Side-chain swaps in a minibinder for serine 3-dehydrogenase

The target was serine 3-dehydrogenase from Bacteroidota.

Target sequence: MKKAIIVGTTSGIGKGLAELLVEKQYQVGITGRRTERLEALTAQKPDFYISRTFDVTDTKETSDKLDALTAELGGLDLLIICSGTGDENNGLEFAVTISRQ

Starting binder: RNVVIFVVPRPDGRLRLTVEPFDPRDIRRVAERAPELARDAALLRPPSRSAYARLLRAAKRELREYLDDDDRDGSRSWEITP

Predicted structure:
Amino acid sequence: MKKAIIVGTTSGIGKGLAELLVEKQYQVGITGRRTERLEALTAQKPDFYISRTFDVTDTKETSDKLDALTAELGGLDLLIICSGTGDENNGLEFAVTISRQ
Amino acid sequence: RNVVIFVVPRPDGRLRLTVEPFDPRDIRRVAERAPELARDAALLRPPSRSAYARLLRAAKRELREYLDDDDRDGSRSWEITP
Repeated sequence: MKKAIIVGTTSGIGKGLAELLVEKQYQVGITGRRTERLEALTAQKPDFYISRTFDVTDTKETSDKLDALTAELGGLDLLIICSGTGDENNGLEFAVTISRQ
Repeated sequence: RNVVIFVVPRPDGRLRLTVEPFDPRDIRRVAERAPELARDAALLRPPSRSAYARLLRAAKRELREYLDDDDRDGSRSWEITP
């Protein structure tokens, strides 16, 4: 089983990507600052999620926590950084543009 | 190979996905970028509910296509730009 970590999982985008990875049979380390949201997601699929609460603003703490979570997962194949995708808000519209190289 | 994917909101409202190789034994290098990305994103105006939903759908589609590519075994470096 492949192993992933998502930093910033409690956002809608981070949560959605975590759910996609579980669909693809990844075991997923989910992280963020809002423990209750992480626990709620973990409870939905306890065989697939391992959760860790931490704040990404401290580089050393972030590195130590990611190393510990990697060890608990038993490896790491994919790391996703969503720390900035936030939650939706207030009615502003903009376009999504994605292109491949 | 191991990859990191950065999911980065842009000032113009787009979402950039960047895939880079990384070494899990040097996770500190990635950890150094996460606080900066979080601070930069905090300065941006949050998207509307409908725009956020479109961003989520596009991000999931791109990741699914990336994961379903049988020839992607190992690292693949590419950038999604607006």

Every structure and effect on binding described here was computed, not measured.

The first mutant combined Asn2Arg, Ile5Val, Glu32Ala and Gly74Pro, and was predicted to bind more strongly than the starting binder. Arg2 traded a hydrogen bond to the backbone of target Leu76 for packing against Leu76 and Asp77. On the binder's first strand, Val5 gave up target Leu78 but kept its backbone pairing with Leu79 and Ile81, while binder Leu67 picked up Leu78. Ala32 nearly left target Thr59, and Pro74 made no lasting contact. No single swap could be credited, and all four were carried forward.

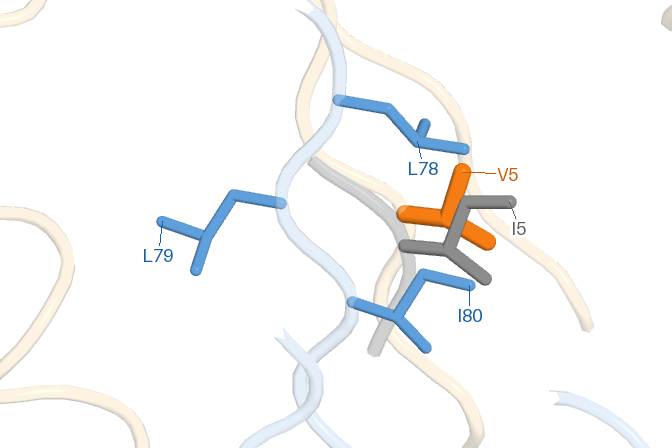
Ile5Val beside target Leu78, Leu79 and Ile80, with the old side chain gray, the new one orange and target residues blue. Each close-up shows one of several predicted models, with close polar atoms joined by dashes; a bond that most other predictions lack is treated as absent in the text.

With Arg2Gln, Val5Ile, Phe22Ile and Lys60Arg, the modelled grip loosened relative to the best design so far. Arg60 gained a salt bridge to target Glu23, and Ile5 reclaimed target Leu78 from binder Leu67. However, Gln2 stopped packing against target Leu76, and the smaller Ile22 largely lost target Leu76 and Leu79. Uncovering those leucines may have outweighed the gains.

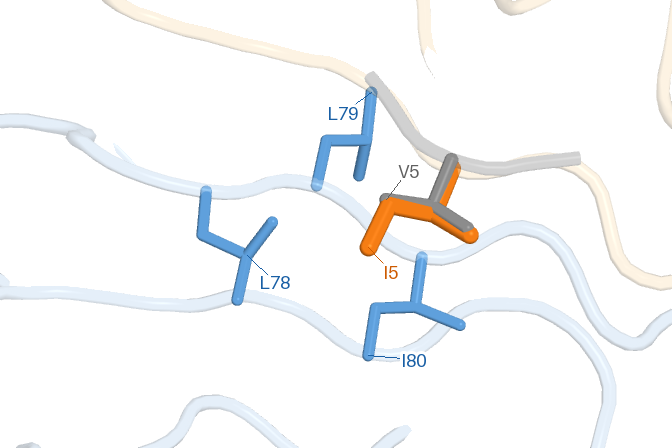
Val5Ile beside target Leu78, Leu79 and Ile80.

Once Ala41Arg, Leu56Arg and Ala59Glu were in the sequence, expected affinity was far lower, and no reliable binding arrangement emerged. Binder Ala41 had rested on target Gly84, Leu56 on Gly12 and Ile13, and Ala59 near Leu17. Long, charged side chains probably suited these close, uncharged surfaces poorly.

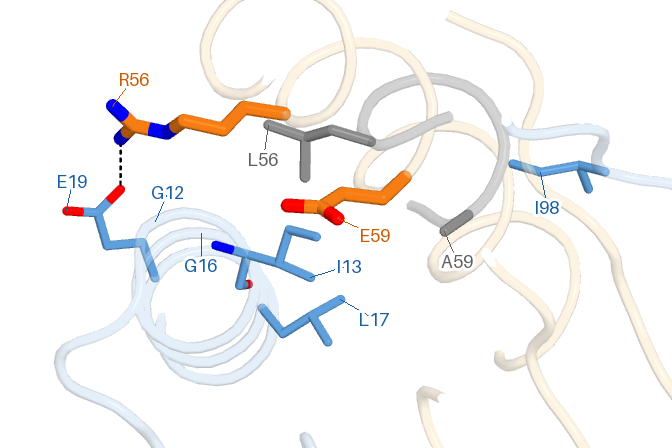
Leu56Arg and Ala59Glu near target Gly12, Ile13 and Leu17.

The next mutant carried Arg2Trp, Val4Leu and Ala38Thr. Its predicted affinity fell sharply. Trp2 and Leu4 kept their predecessors' contacts, but Thr38, in the first helix, drew away from target Ser83, and binder Ala34 lost its hydrogen bond to that serine. The branched threonine may have crowded a spot that fitted alanine.

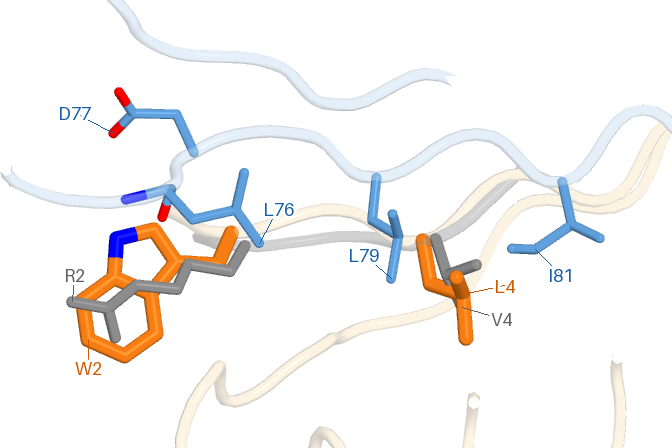
Arg2Trp and Val4Leu beside target Leu76, Asp77 and Leu79.

Val5Pro, Ile27Phe, Pro35Ala and Lys60Tyr yielded a binder computed to grip much less firmly. Phe27 spread across more of the target, Ala35 moved from target Val56 to Thr57, and Tyr60 from target Gly16 to Leu20, Leu21 and Lys24. Yet the binder shifted, and both Pro5 and Val3 lost backbone bonds. Proline has no amide hydrogen to donate, which likely helped unzip the paired strands.

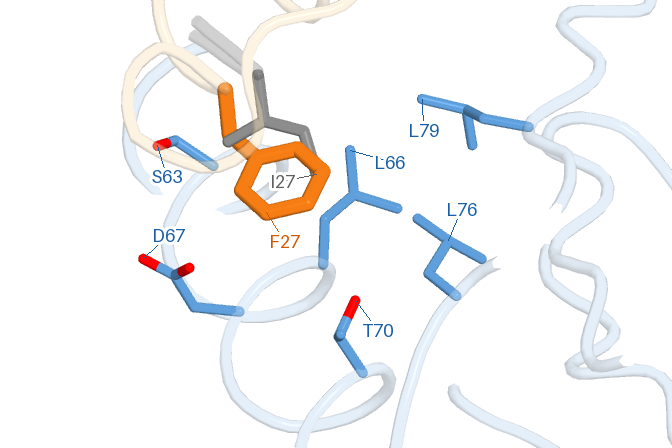
Ile27Phe among target Ser63, Leu66, Asp67 and Leu76.

The mutant with Phe6Val, Leu15Glu, Ile27Val and Leu37Ile seemed, in the model, to bind far more weakly than the best design so far. Val6 left target Ile81 for Thr97, and Val27 only grazed target Leu66. Glu15 made little contact, while Ile37 settled against target Ser83. Shrinking two hydrophobic side chains may have let the binder slip, as it did.

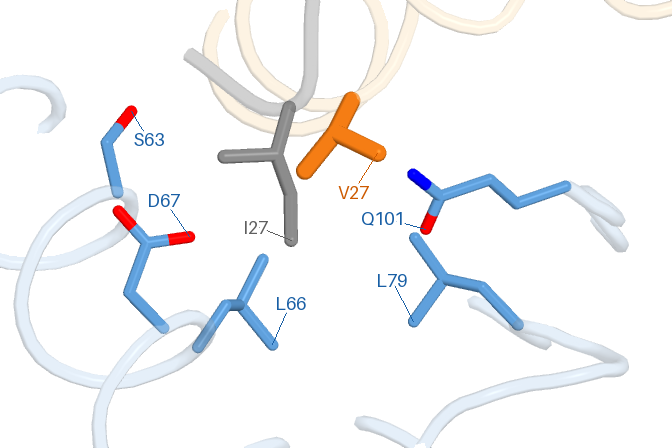
Ile27Val near target Ser63, Leu66 and Leu79.

With Val5Ile, Pro47Asp, Tyr52His and Arg64Lys, the predicted grip slackened greatly and the binder moved. Ile5 reached target Leu78, and Asp47 stayed clear of the target. In the second helix, Tyr52 had hydrogen-bonded to the backbone of target Gly12, Ile13 and Thr85, bonds the shorter His52 did not make. Lys64 lost the salt bridge to target Glu23. Both polar losses plausibly mattered.

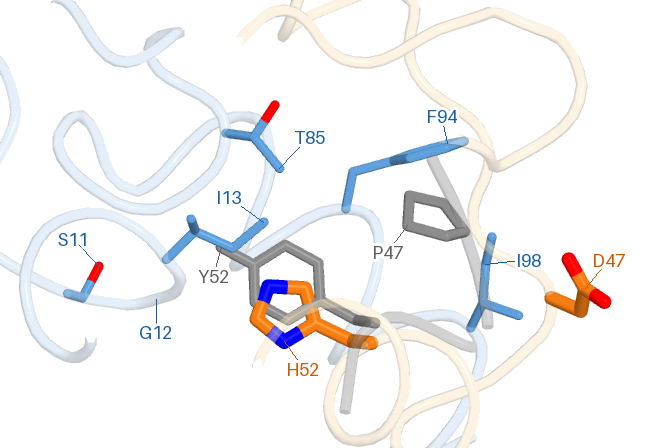
Tyr52His and Pro47Asp, with target Gly12, Ile13 and Thr85.

After Arg2Gln, Pro9Ala, Arg49Lys and Leu63Pro went in, expected affinity was much lower, with no trustworthy placement on the target. The original residues had touched target Leu76 and Asp77, Gly84, Thr97 and Leu20, respectively. Pro63 was the main suspect, since proline tends to break helices and this one carried several interface residues.

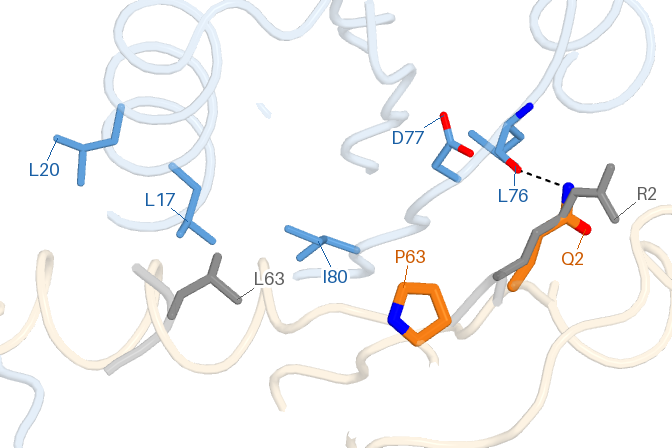
Arg2Gln and Leu63Pro near target Leu76, Asp77, Leu17 and Leu20.

Another mutant brought together Val4Arg, Leu37Gln, Ala41Gln and Leu67Gln. Computed affinity dropped steeply, and the model could not place the binder with confidence. Val4 had covered target Leu79, Leu67 had met Lys24 and Leu78, and Leu37 and Ala41 had sat near Gly84. Making all four polar probably sacrificed hydrophobic packing.

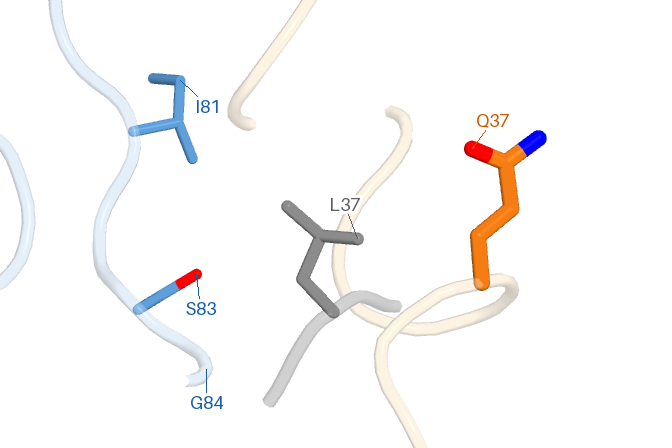
Leu37Gln near target Ile81, Ser83 and Gly84, with the mutant laid onto the earlier design's pose.

Arg2Asn, Ala32Glu and Leu63Ala gave a binder predicted to hold less firmly than the best design so far. The first two swaps restored the starting residues and their contacts with target Leu76 and Thr59. Ala63 scarcely reached target Leu20, which leucine had covered. Either the reversions or this thinner packing could have been responsible.

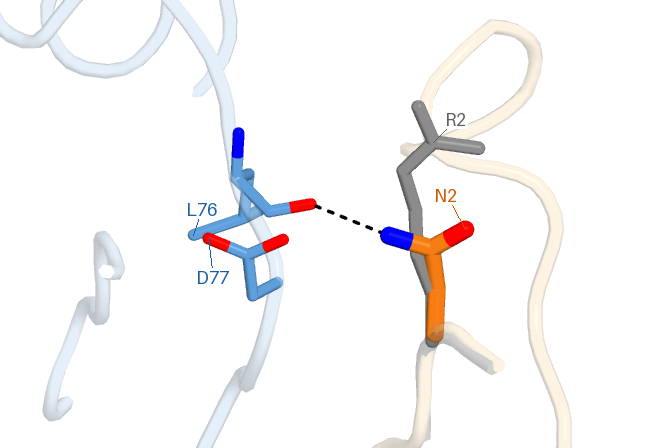
Arg2Asn beside target Leu76 and Asp77.

The Ala38Phe, Leu63Arg and Arg72Trp mutant appeared by computation to bind far less strongly, and found no dependable position. Trp72 removed a positive charge near target Lys2, in principle a benefit. But Phe38 likely had too little room against target Ser83, and Arg63 put a charge where leucine had met target Leu20.

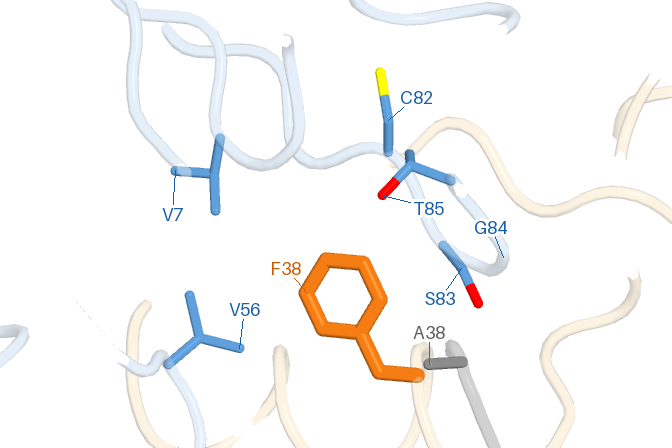
Ala38Phe near target Val56, Ser83 and Gly84.

With Val5Leu, Ala31Arg and Lys60Phe, the modelled hold weakened drastically, leaving no credible complex. Val5 had paired with the target strand, Ala31 had sat against target Thr62, and Lys60 against target Gly16. All three replacements were bulkier, so crowding was a possible cause.

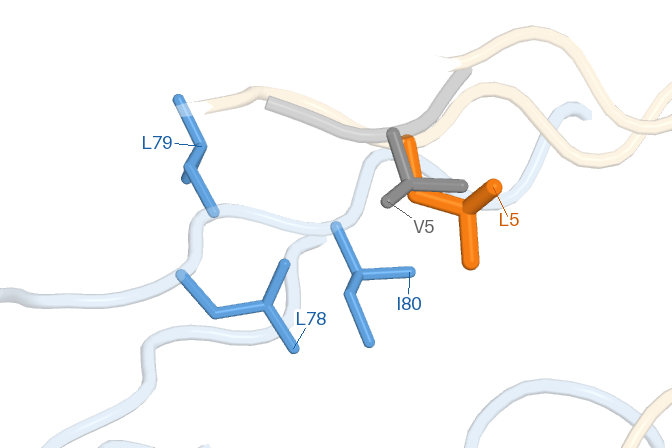
Val5Leu beside target Leu78, Leu79 and Ile80.

Once Pro24Leu, Pro35Gly and Lys60Arg were in place, predicted affinity was higher. Pro24 had made no lasting contact, whereas Leu24 lay against target Thr70 and Leu76, extending the hydrophobic interface. Gly35 mostly let go of target Val56. Lys60 had simply rested on target Gly16, but Arg60 hydrogen-bonded to its backbone, packed against Leu20 and formed a salt bridge with Glu23. Arg60 had also appeared in an earlier mutant predicted to bind more weakly, so it did not guarantee a gain. All three swaps joined the best design so far.

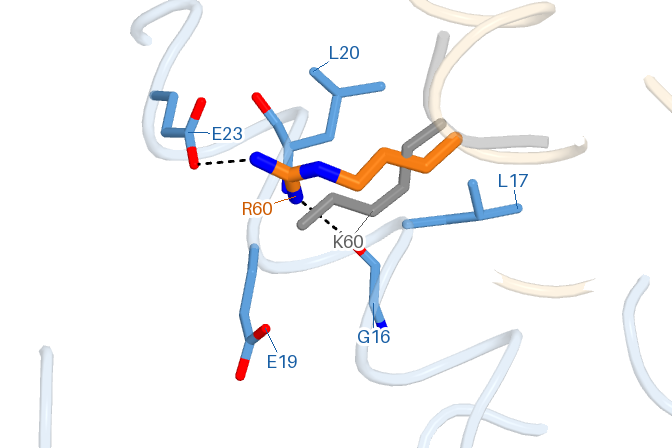
Lys60Arg near target Gly16, Leu20 and Glu23.

Arg2Val, Arg39His, Ala59Gly and Arg60Leu came next. Relative to the new best design, expected affinity was lowered. Leu60 touched target Gly16 and Leu17 but could form neither of arginine's polar bonds, and Val2 lacked a hydrogen bond that Arg2 had now made to target Leu76. His39 and Gly59 lost only faint contacts. The missing polar bonds were a reasonable explanation.

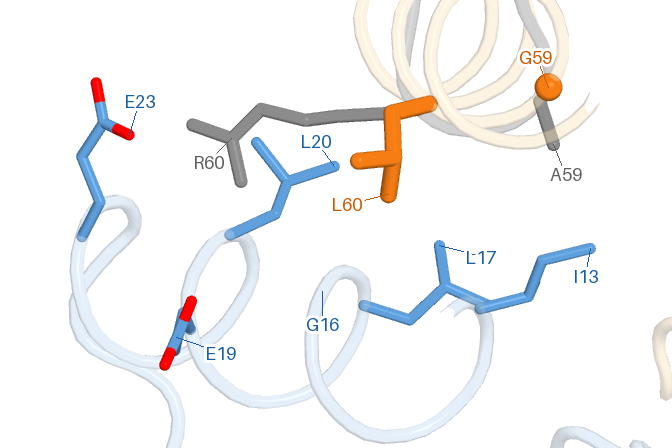
Arg60Leu and Ala59Gly near target Gly16, Leu17 and Glu23.

Pro9Val, Arg49Met and Leu63Val produced a binder computed to grip about as firmly as the best design so far, and the swaps were not kept. Val9 stayed on target Gly84 and added a backbone bond to Ser83, while Met49 remained off the interface. Val63 preserved leucine's contacts with target Leu17 and Leu20, suggesting that a smaller branched side chain sufficed.

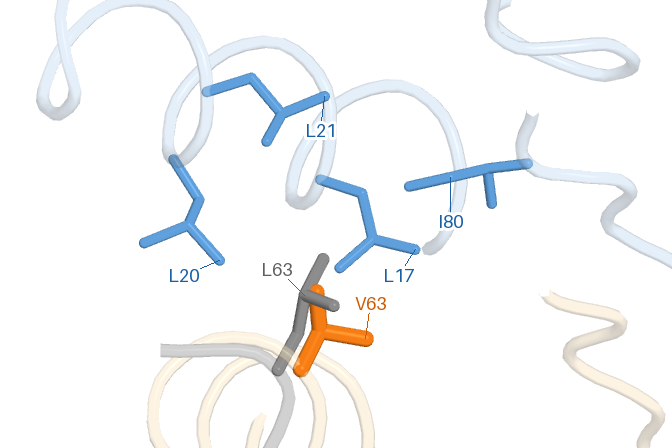
Leu63Val beside target Leu17 and Leu20.

The Val5Thr, Phe6His and Val7Ala mutant seemed, by prediction, to bind much more weakly. Backbone pairing survived, Thr5 touched target Ile80, and His6 still met target Ile81. Ala7 lost target Thr85, and binder Leu24 and Leu67 also shed contacts. These changes hardly explained so large a drop, though the more polar strand may have suited its hydrophobic neighbors less well.

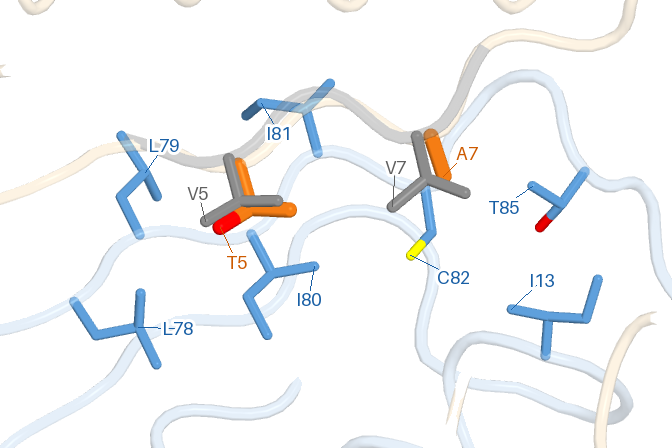
Val7Ala and Val5Thr along target Leu79, Ile80, Ile81 and Cys82.

With Val7Asp, Pro9Arg and Arg60Lys, the predicted grip loosened severely. Asp7 exchanged backbone pairing with target Ile81 and packing against Cys82 and Thr85 for a hydrogen bond to Ser83. Arg9 left target Gly84, and Lys60 lost the bonds to target Gly16 and Glu23. The binder shifted and its strand paired differently, perhaps to avoid burying aspartate's charge.

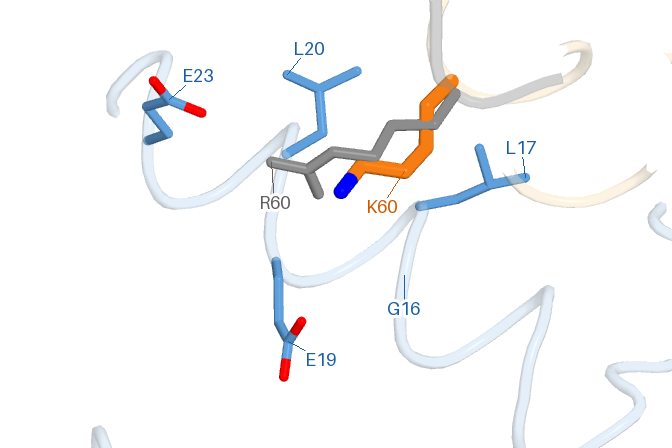
Arg60Lys near target Gly16, Leu20 and Glu23.

Once Arg39Ala, Ala41Ile, Leu56Gln and Leu63Ile were introduced, computed affinity was essentially unchanged, and the swaps were not retained. Ala39 gave up a marginal contact with target Thr57. Ile41 still met target Gly84, and Ile63 still covered target Leu17 and Leu20. Gln56 kept the packing against target Gly12 and Ile13 and hydrogen-bonded to the Gly12 backbone, so a neutral polar residue apparently fitted here.

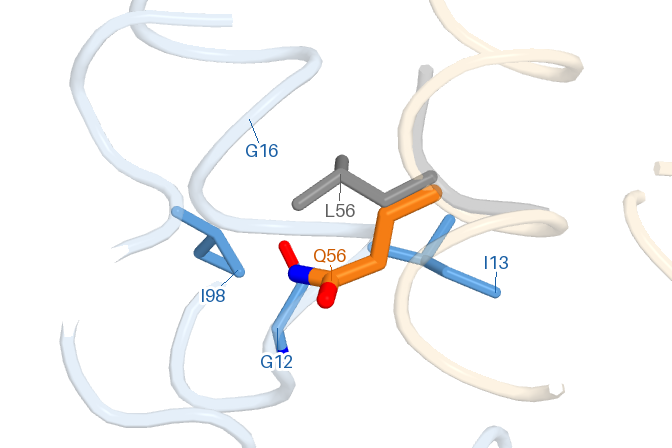
Leu56Gln beside target Gly12 and Ile13.

The best design overall carried Asn2Arg, Ile5Val, Pro24Leu, Glu32Ala, Pro35Gly, Lys60Arg and Gly74Pro. It was predicted to bind far more strongly than the starting binder, with a confidently modelled interface.

Final binder: RRVVVFVVPRPDGRLRLTVEPFDLRDIRRVAARAGELARDAALLRPPSRSAYARLLRAARRELREYLDDDDRDPSRSWEITP

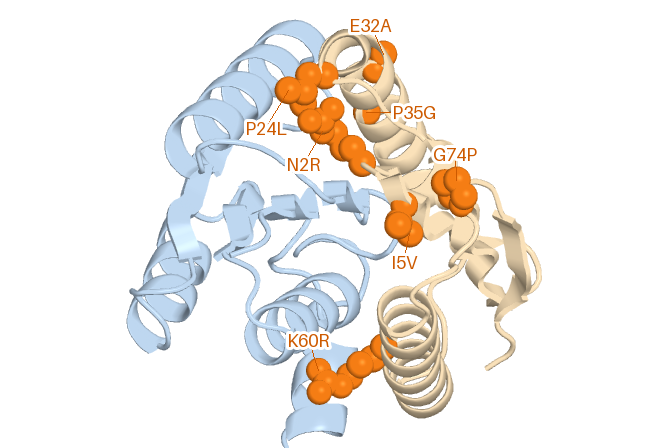
The final complex, with the target pale blue, the binder pale orange and side chains that differ from the start as orange spheres.

The predictions favored a binder whose residues 3 to 7 formed a hydrophobic strand, paired through its backbone with target Asp77, Leu79 and Ile81, with Arg2 packed at its start. Beside it, Phe22, Leu24, Ile27 and Val30 covered the target patch around Leu66, Leu76, Leu79 and Ile81. Alanine was favored at binder positions 31 and 38, close against target Thr62 and Ser83.

On the second helix, the predictions favored Tyr52 for reaching the target backbone at Gly12, Ile13 and Thr85, leucine or glutamine at 56, and leucine, valine or isoleucine at 63 against target Leu17 and Leu20. Leu67 covered target Leu78. Charges were best placed opposite partners, with Arg60 and Arg64 facing target Glu23 and Asp68 facing target Lys24.

Although swaps were always tested in groups, the predictions argued against proline within the paired strand or second helix, charges on hydrophobic surfaces, bulk at the tight alanine sites, and trimming the side chains that covered the target's leucines and isoleucines down to the point of losing contact.